The target is a bacterial reactive intermediate/imine deaminase.

Target sequence: MVAGELVFTSGQIGIDPKTSEMVEGGFEAQAEQVLRNLAAVLEAAGSDMSQVLKTTVFLADMDDFNKMNEIYRRHFKEDPPARSTVQVARLPRNARIEIEAVALVRK

Starting minibinder sequence: SKVERLVEQLRAHGFEEIEVEEDEAGNTTVTAYVVDEAGIRYQAVLFLDPDGNVVSAKLPRLN

Backbone model:
């Protein structure tokens, strides 16, 4: 959803956009794909990863937090957005991770 | 309404204590709060025109 100068993304999971299948390779592969999918959705809306104000990270298992954080910080380097990380009982398609974002539209 | 949809989106993205105030000209200010996992508190301040379009948005850190 784009509302003037703001973009609200839907939650992204580790689906390969070319195949519509969950990527293989476990948590790390899903986390990488989620962040690529998020970047693509932001670009399509006239934004980018540097314009993100806040993310919410949903984990199926909080024991994956350190793995998540290691991969996440490679995509949000300087001046990272506000982040909330929560564990949920279940994610769509049995995903291990889902990320949603609020971002500014580039001017 | 566009304001109601904005409030729903803010709530869905973890913002709380959402307040909406409209001036006599029909301009709207929406404020909301979020605390990140590091304990840093932010205030979202959004200004909307009378047609409900966000024309300015800020997320200053409070602490």
């Amino acid at each position: 959803m784009v509302a003037g100068e703001l973009v609200f993304t839907s939650g992204q999971i580790g689906i390969d956009p070319k195949t519509s299948e969950m990527v293989e390779g476990g948590f790390e592969a899903q986390a990488e794909q989620v962040l690529r999918n998020l970047a693509a959705v932001l670009e399509a809306a006239g934004s980018d990863m540097s314009q993100v104000l806040k993310t919410t990270v949903f984990l199926a298992d909080m024991d994956d937090f350190n793995k998540m954080n290691e991969i996440y910080r490679r995509h949000f380097k300087e001046d990272p957005p506000a982040r909330s990380t929560v564990q949920v009982a279940r994610l769509p398609r049995n995903a291990r991770i889902e990320i949603e974002a609020v971002a500014l539209v580039r001017k | 309404s566009k304001v109601e949809r904005l409030v729903e989106q803010l709530r869905a993205h973890g913002f709380e204590e959402i307040e909406v105030e409209e001036d006599e000209a029909g301009n709207t200010t929406v404020t909301a709060y979020v605390v990140d996992e590091a304990g840093i508190r932010y205030q979202a301040v959004l200004f909307l025109d009378p047609d409900g379009n966000v024309v300015s948005a800020k997320l200053p850190r409070l602490n």

All structures, and all verdicts on whether a mutation helps or harms binding, are computed rather than measured.

## Mutant 1

Gln9Met and His13Arg alter the binder's first helix, and Leu59Met a loop. Gln9 touches target Met1 and Phe8, and Leu59 touches target Leu53. His13 rests against target Phe8, Glu100, Ala101 and Val102, with a backbone hydrogen bond to Lys54.

The mutant ranks higher and becomes the parent sequence. Both methionines keep their predecessors' partners. Arg13 adds a salt bridge to target Glu100 and hydrogen bonds to the backbone of target Thr9 and Ala101. Its reach and positive charge plausibly help, though the three mutations are not tested separately.

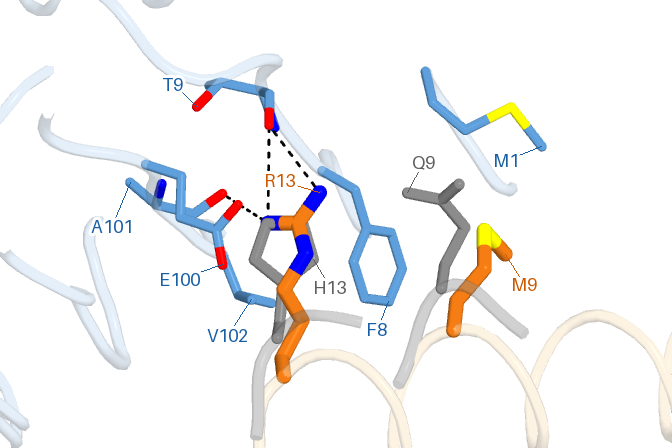
His13Arg and Gln9Met, with old side chains gray, new ones orange, and target residues including Met1, Phe8 and Glu100 blue. Only one of the repeated predictions is pictured each time, with dashes for its possible hydrogen bonds; the text counts only contacts that most of the models share.

## Mutant 2

Val54Lys changes a binder loop residue whose backbone hydrogen bonds to that of target Glu5.

Computed binding goes down. Lys54 lies against target Gly4 and Glu5, but the hydrogen bond is gone and no salt bridge replaces it. The backbone pairing may be worth more than a positive charge near this glutamate.

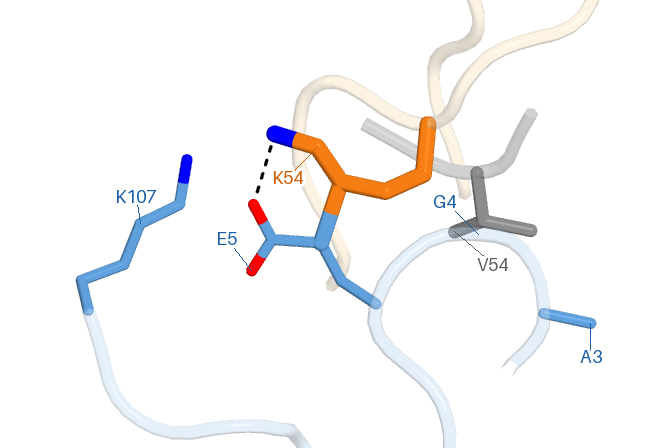
Val54Lys beside target Ala3, Gly4 and Glu5.

## Mutant 3

Arg13His restores histidine at the helix position bridging to target Glu100, while Met59Ile changes the loop residue on target Leu53.

The pair scores far below the parent sequence, and the binder cannot be placed reliably. Losing arginine's polar network is a likely cause, but the branched isoleucine may contribute.

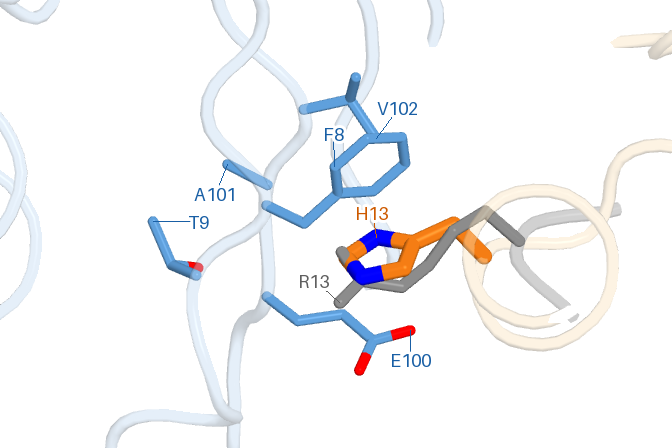
Arg13His among target Phe8, Thr9, Glu100 and Ala101.

## Mutant 4

Pro60Ile replaces a binder loop proline that has no consistent contact with the target.

This mutant is predicted to bind more weakly. Ile60 finds no lasting partner either, and binder Val54 loses its backbone hydrogen bond to target Glu5. Proline's rigid ring may help hold this stretch of the binder in position.

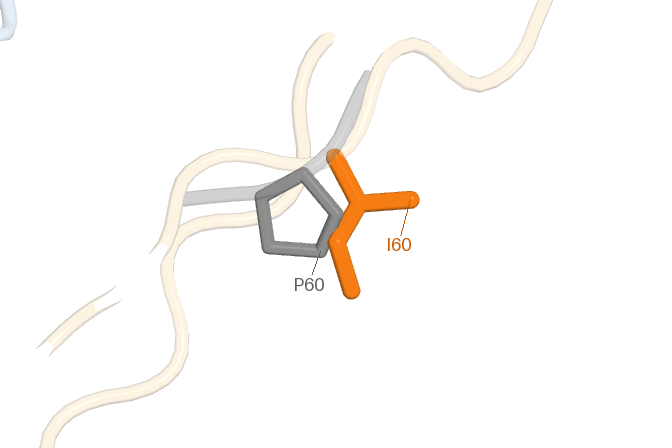
Pro60Ile, with no target residue near enough to draw.

## Mutant 5

Arg13Asn, Asp36Gln and Met59Leu come together. Arg13 bonds to target Glu100 and nearby backbone, Asp36 in the second strand lies against target Ala82 and Arg83, and Met59 meets target Leu53.

The combination ranks far lower, with no dependable bound structure. Leu59 was compatible with the starting complex, so suspicion falls on shortening residue 13 and removing the charges at 13 and 36.

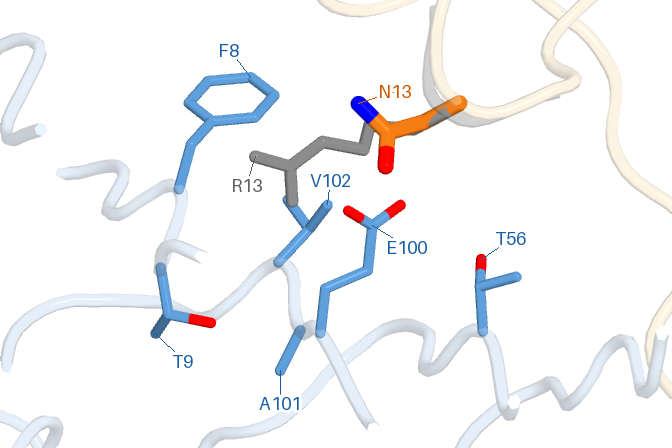
Arg13Asn overlaid on the parent's pose, near target Phe8, Thr9 and Glu100.

## Mutant 6

The mutations are Phe15Tyr, Glu37Gln and Ser56Thr. In the binder's loops, Phe15 leans on target Lys54, and Glu37 forms a salt bridge with target Arg83 and hydrogen bonds with its backbone and with Thr85. Ser56, in the fourth strand, only grazes target Glu5 and Lys107.

Computed binding drops sharply, leaving the binder's position uncertain. Neutral glutamine cannot keep the salt bridge, which could explain the drop, although the other mutations are not cleared.

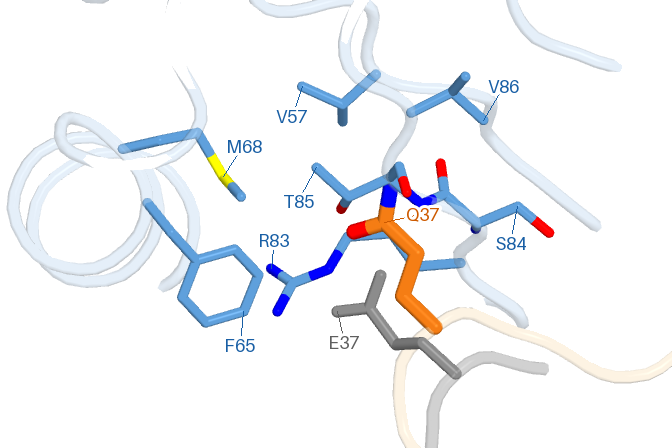
Glu37Gln superimposed on the parent's pose, with target Phe65, Arg83 and Thr85.

## Mutant 7

Asp36Pro changes the second-strand residue that contacts target Ala82 and Arg83.

It is predicted to be strongly deleterious, and no convincing complex emerges. Proline removes both a negative charge and a backbone hydrogen bond donor, and may distort the strand just before binder Glu37 pairs with the target.

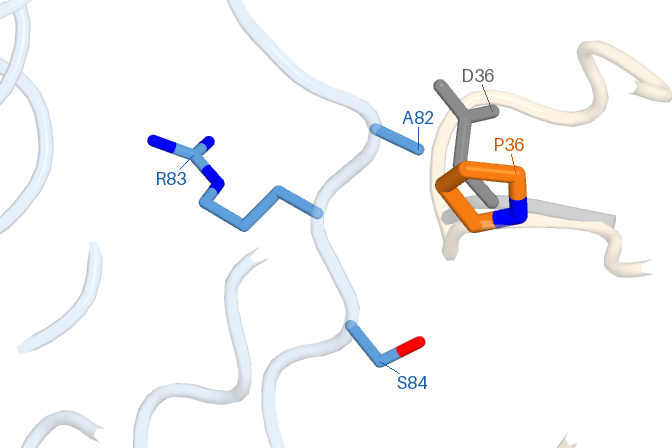
Asp36Pro laid onto the parent's pose beside target Ala82, Arg83 and Ser84.

## Mutant 8

Met9Asn changes the helix residue on target Met1 and Phe8. It comes with Ser56Asn and Ala57Ile in the fourth strand, where Ser56 skims target Glu5 and Lys107, and Ala57 skims target Leu104.

The mutant scores below the parent sequence. Ile57 gains packing against target Leu6 and Leu104, while Asn56 stays peripheral. However, Asn9 loses target Met1, and binder Arg13 loses its Glu100 salt bridge and Ala101 hydrogen bond. The helix's losses seem to outweigh the strand's gain.

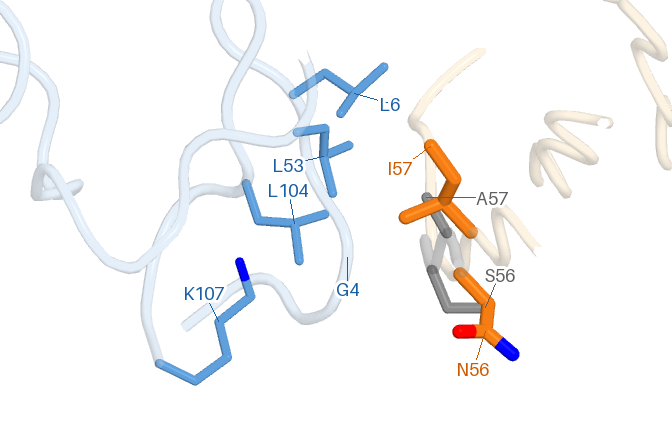
Ala57Ile and Ser56Asn near target Gly4, Leu6 and Leu104.

## Mutant 9

Glu37Asp shortens the loop acid that bonds to target Arg83 and Thr85. Leu46Ile reshapes a third-strand residue in marginal contact with target Leu6.

Computed binding goes up, and both mutations enter the parent sequence. Asp37 keeps the salt bridge and hydrogen bonds while also settling against target Ser84 and Thr85. Binder Ile46 and Ala57 now pack against target Leu6, and binder Val54 against target Glu5. A closer fit at either patch could account for the gain.

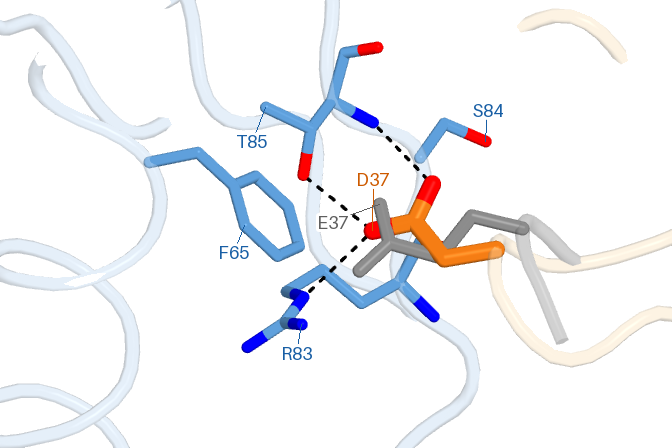
Glu37Asp with target Phe65, Arg83, Ser84 and Thr85.

## Mutant 10

Leu10Val trims a residue of the first helix that sits against target Phe8.

The mutant is predicted to bind more tightly and is carried forward. Val10 still reaches Phe8, and binder Val54 picks up target Ala3. A smaller hydrophobic side chain may let the binder settle more closely along this stretch of the target.

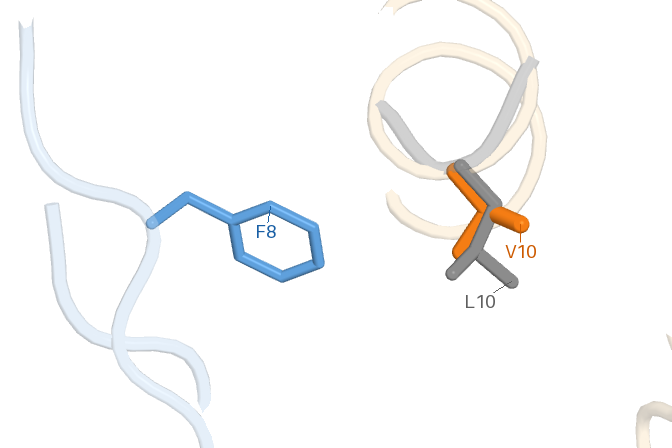
Leu10Val next to target Phe8.

## Mutant 11

Phe15Asp puts an acid in place of the loop's aromatic ring, which rests on target Lys54.

It ranks far lower, and its binding mode is unresolved. Although aspartate could pair with lysine's charge, the result suggests that this position needs nonpolar bulk, perhaps to cover lysine's hydrocarbon stem or support the binder's own fold.

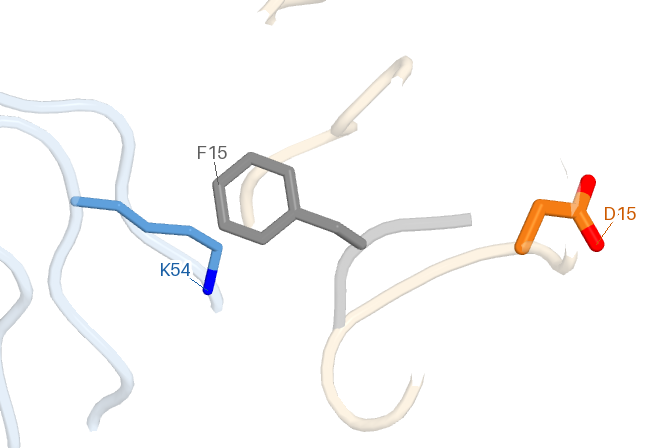
Phe15Asp overlaid on the parent's pose beside target Lys54.

## Mutant 12

Val35Phe, Asp37Asn and Ile46Leu are combined. Val35 in the second strand brushes target Ser84, Asp37 bonds to target Arg83 and Thr85, and Ile46 contacts target Leu6.

The result falls far below the parent sequence, without a trustworthy placement. As in mutant 6, an amide replaces the acid at 37, again suggesting that the charge matters. The bulky Phe35 and the return to Leu46 may share the blame.

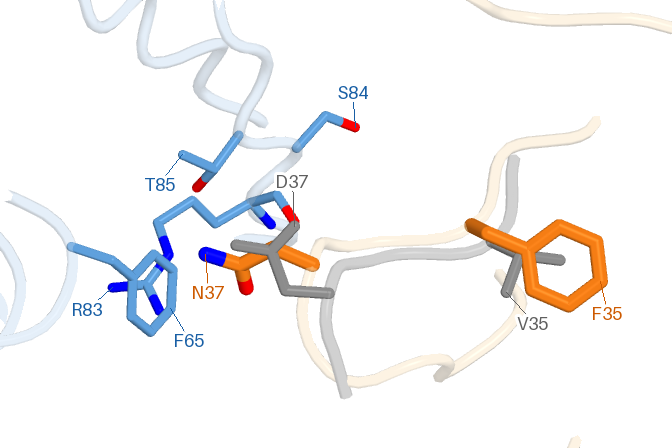
Asp37Asn and Val35Phe set onto the parent's pose, near target Arg83, Ser84 and Thr85.

## Mutant 13

Val34Ala, Val35Ala and Asp36Glu run along the binder's second strand. Val34 touches target Lys54, Val35 hardly reaches target Ser84, and Asp36 meets target Ala82 and Arg83.

Together they are predicted to be highly deleterious, and no contacts can be assigned with confidence. Alanine offers less packing surface than valine and favors strands less, so the segment may lose its shape. The longer acid's role is not isolated.

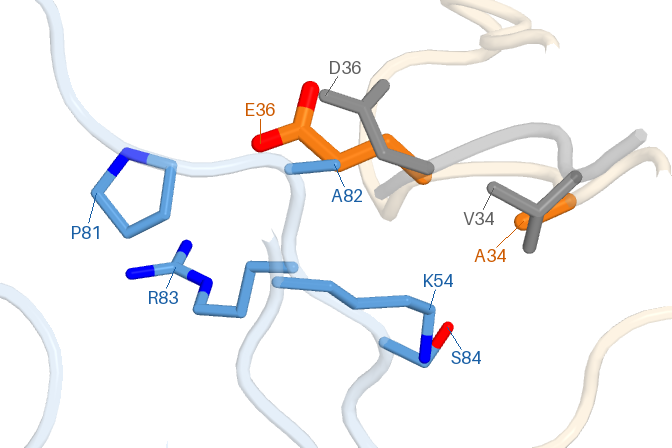
Asp36Glu and Val34Ala with target Lys54, Ala82 and Arg83.

## Mutant 14

Met9Trp enlarges the helix residue lying against target Met1 and Phe8.

Predicted binding is much weaker, with no well-defined complex. The rigid indole ring probably fits poorly into a space that flexible, unbranched methionine can follow.

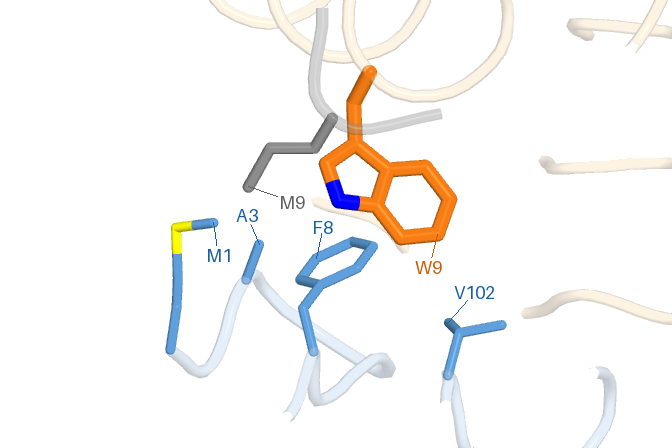
Met9Trp among target Met1, Ala3, Phe8 and Val102.

## Mutant 15

Val10Glu changes a helix contact with target Phe8, and Val55Tyr a fourth-strand residue at the fringe of target Glu5.

The pair ranks far lower. Glu10 holds no stable target contact, and Tyr55 only brushes target Ala3. The likeliest cost is placing a carboxylate, which prefers water, where hydrophobic valine covered Phe8, though tyrosine may also matter.

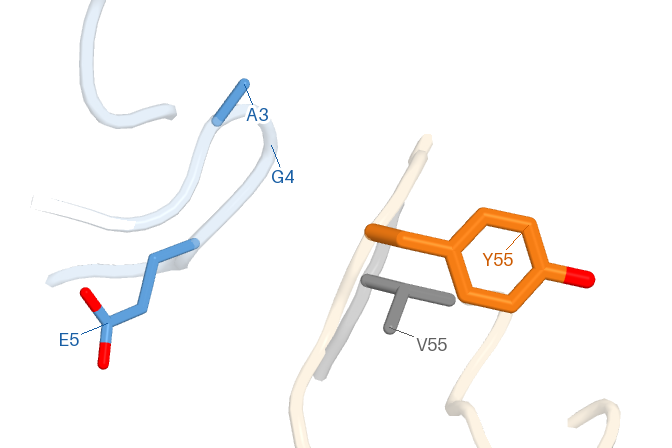
Val55Tyr near target Ala3, Gly4 and Glu5.

## Mutant 16

Phe15Leu swaps the ring on target Lys54 for a smaller aliphatic side chain.

Computed binding goes down. Leu15 keeps the Lys54 contact and binder Met59 joins it, but binder Val10 loses target Phe8. Leucine costs less than aspartate did, consistent with a need for hydrophobicity, while the full ring may also help position the neighboring helix.

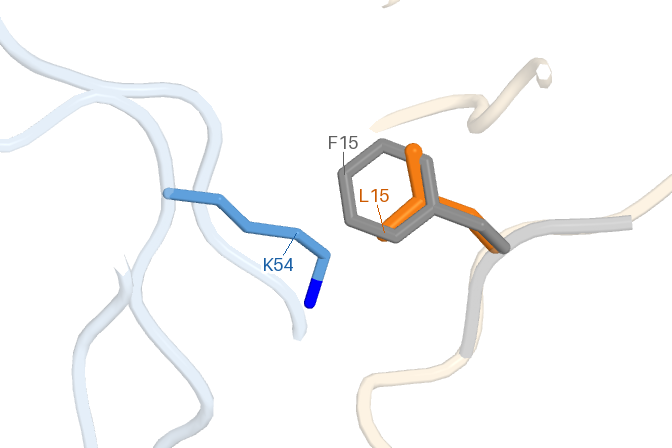
Phe15Leu beside target Lys54.

## Mutant 17

Arg13His is paired with Asp36Glu. Arg13 makes polar contacts with target Thr9, Lys54, Glu100 and Ala101, and Asp36 rests on target Ala82 and Arg83.

The mutant scores far below the parent sequence. Glu36 keeps the same partners, and binder Met59 gains target Lys54. His13 retains the packing and the bonds to Thr9 and Lys54, but lacks the Glu100 salt bridge and Ala101 hydrogen bond. This points to arginine's length and charge, without excluding a cost from Glu36.

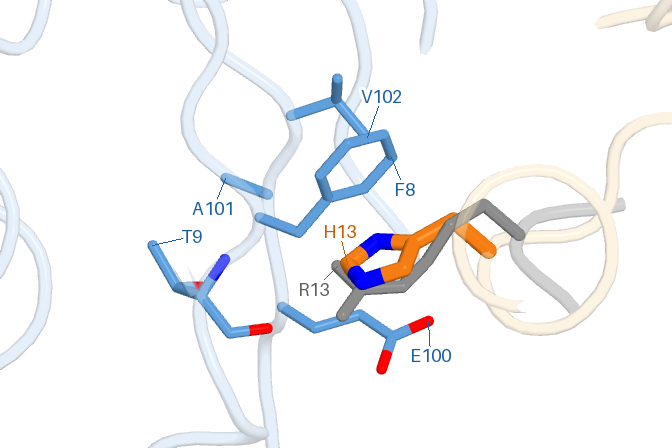
Arg13His with target Phe8, Thr9, Glu100, Ala101 and Val102.

## Mutant 18

Asp36Arg and Asp37Phe replace adjacent binder acids that together contact the target from Ala82 to Thr85.

Computed binding falls steeply, and the binder has no reliable docking position. Phenylalanine cannot make Asp37's side-chain bonds, and Arg36 may repel target Arg83, so either could be responsible.

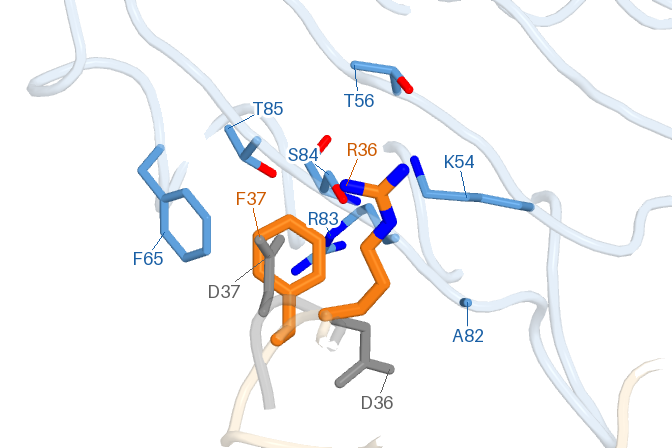
Asp37Phe and Asp36Arg superimposed on the parent's pose, near target Ala82, Arg83 and Thr85.

## Final design

Mutant 10 is the best overall, carrying Gln9Met, Leu10Val, His13Arg, Glu37Asp, Leu46Ile and Leu59Met. It ranks far higher than the start, and its interface is predicted with confidence.

Final sequence: SKVERLVEMVRARGFEEIEVEEDEAGNTTVTAYVVDDAGIRYQAVIFLDPDGNVVSAKMPRLN

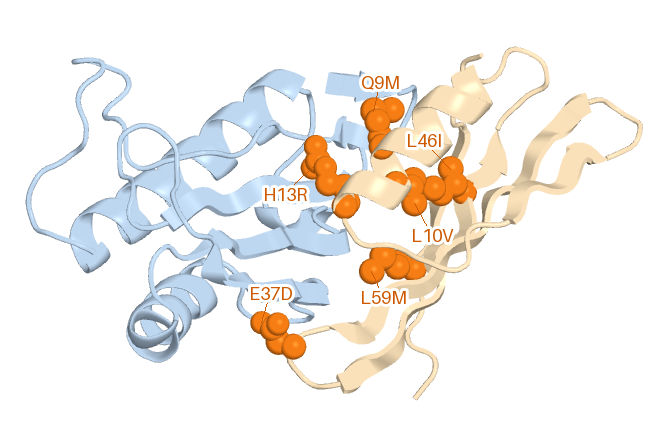
The final complex, with the target pale blue, the binder pale orange, and side chains that differ from the start as orange spheres.

## What the target wants

The predictions favor a helix that covers target Phe8 with moderately sized hydrophobic side chains, here binder Leu6, Met9 and Val10. Valine outranks leucine at 10, and tryptophan is strongly disfavored at 9. Beside this patch, binder Arg13 supplies a long, positive side chain for target Glu100 and the nearby backbone. Every mutant replacing it ranks far lower, although each carries other mutations too.

At target Arg83 to Thr85, the predictions favor an acid at binder position 37, aspartate in the best design, with Asp36 next to it. Proline at 36 is deleterious alone, while the evidence against amides or an aromatic ring at 37 comes from combinations.

The remaining modelled packing comes largely from hydrophobic binder side chains: Phe15 and Val34 on target Lys54, Tyr42 on target Ala82, Ile46 and Val54 on target Leu6, and Met59 on target Leu53. Position 15 prefers phenylalanine to leucine, and strongly to aspartate. The predictions also favor keeping binder Val54 and Pro60, since the mutation tried at each breaks the backbone bond to target Glu5. They argue against trading a hydrophobic residue for a charged one merely because an opposite charge lies nearby.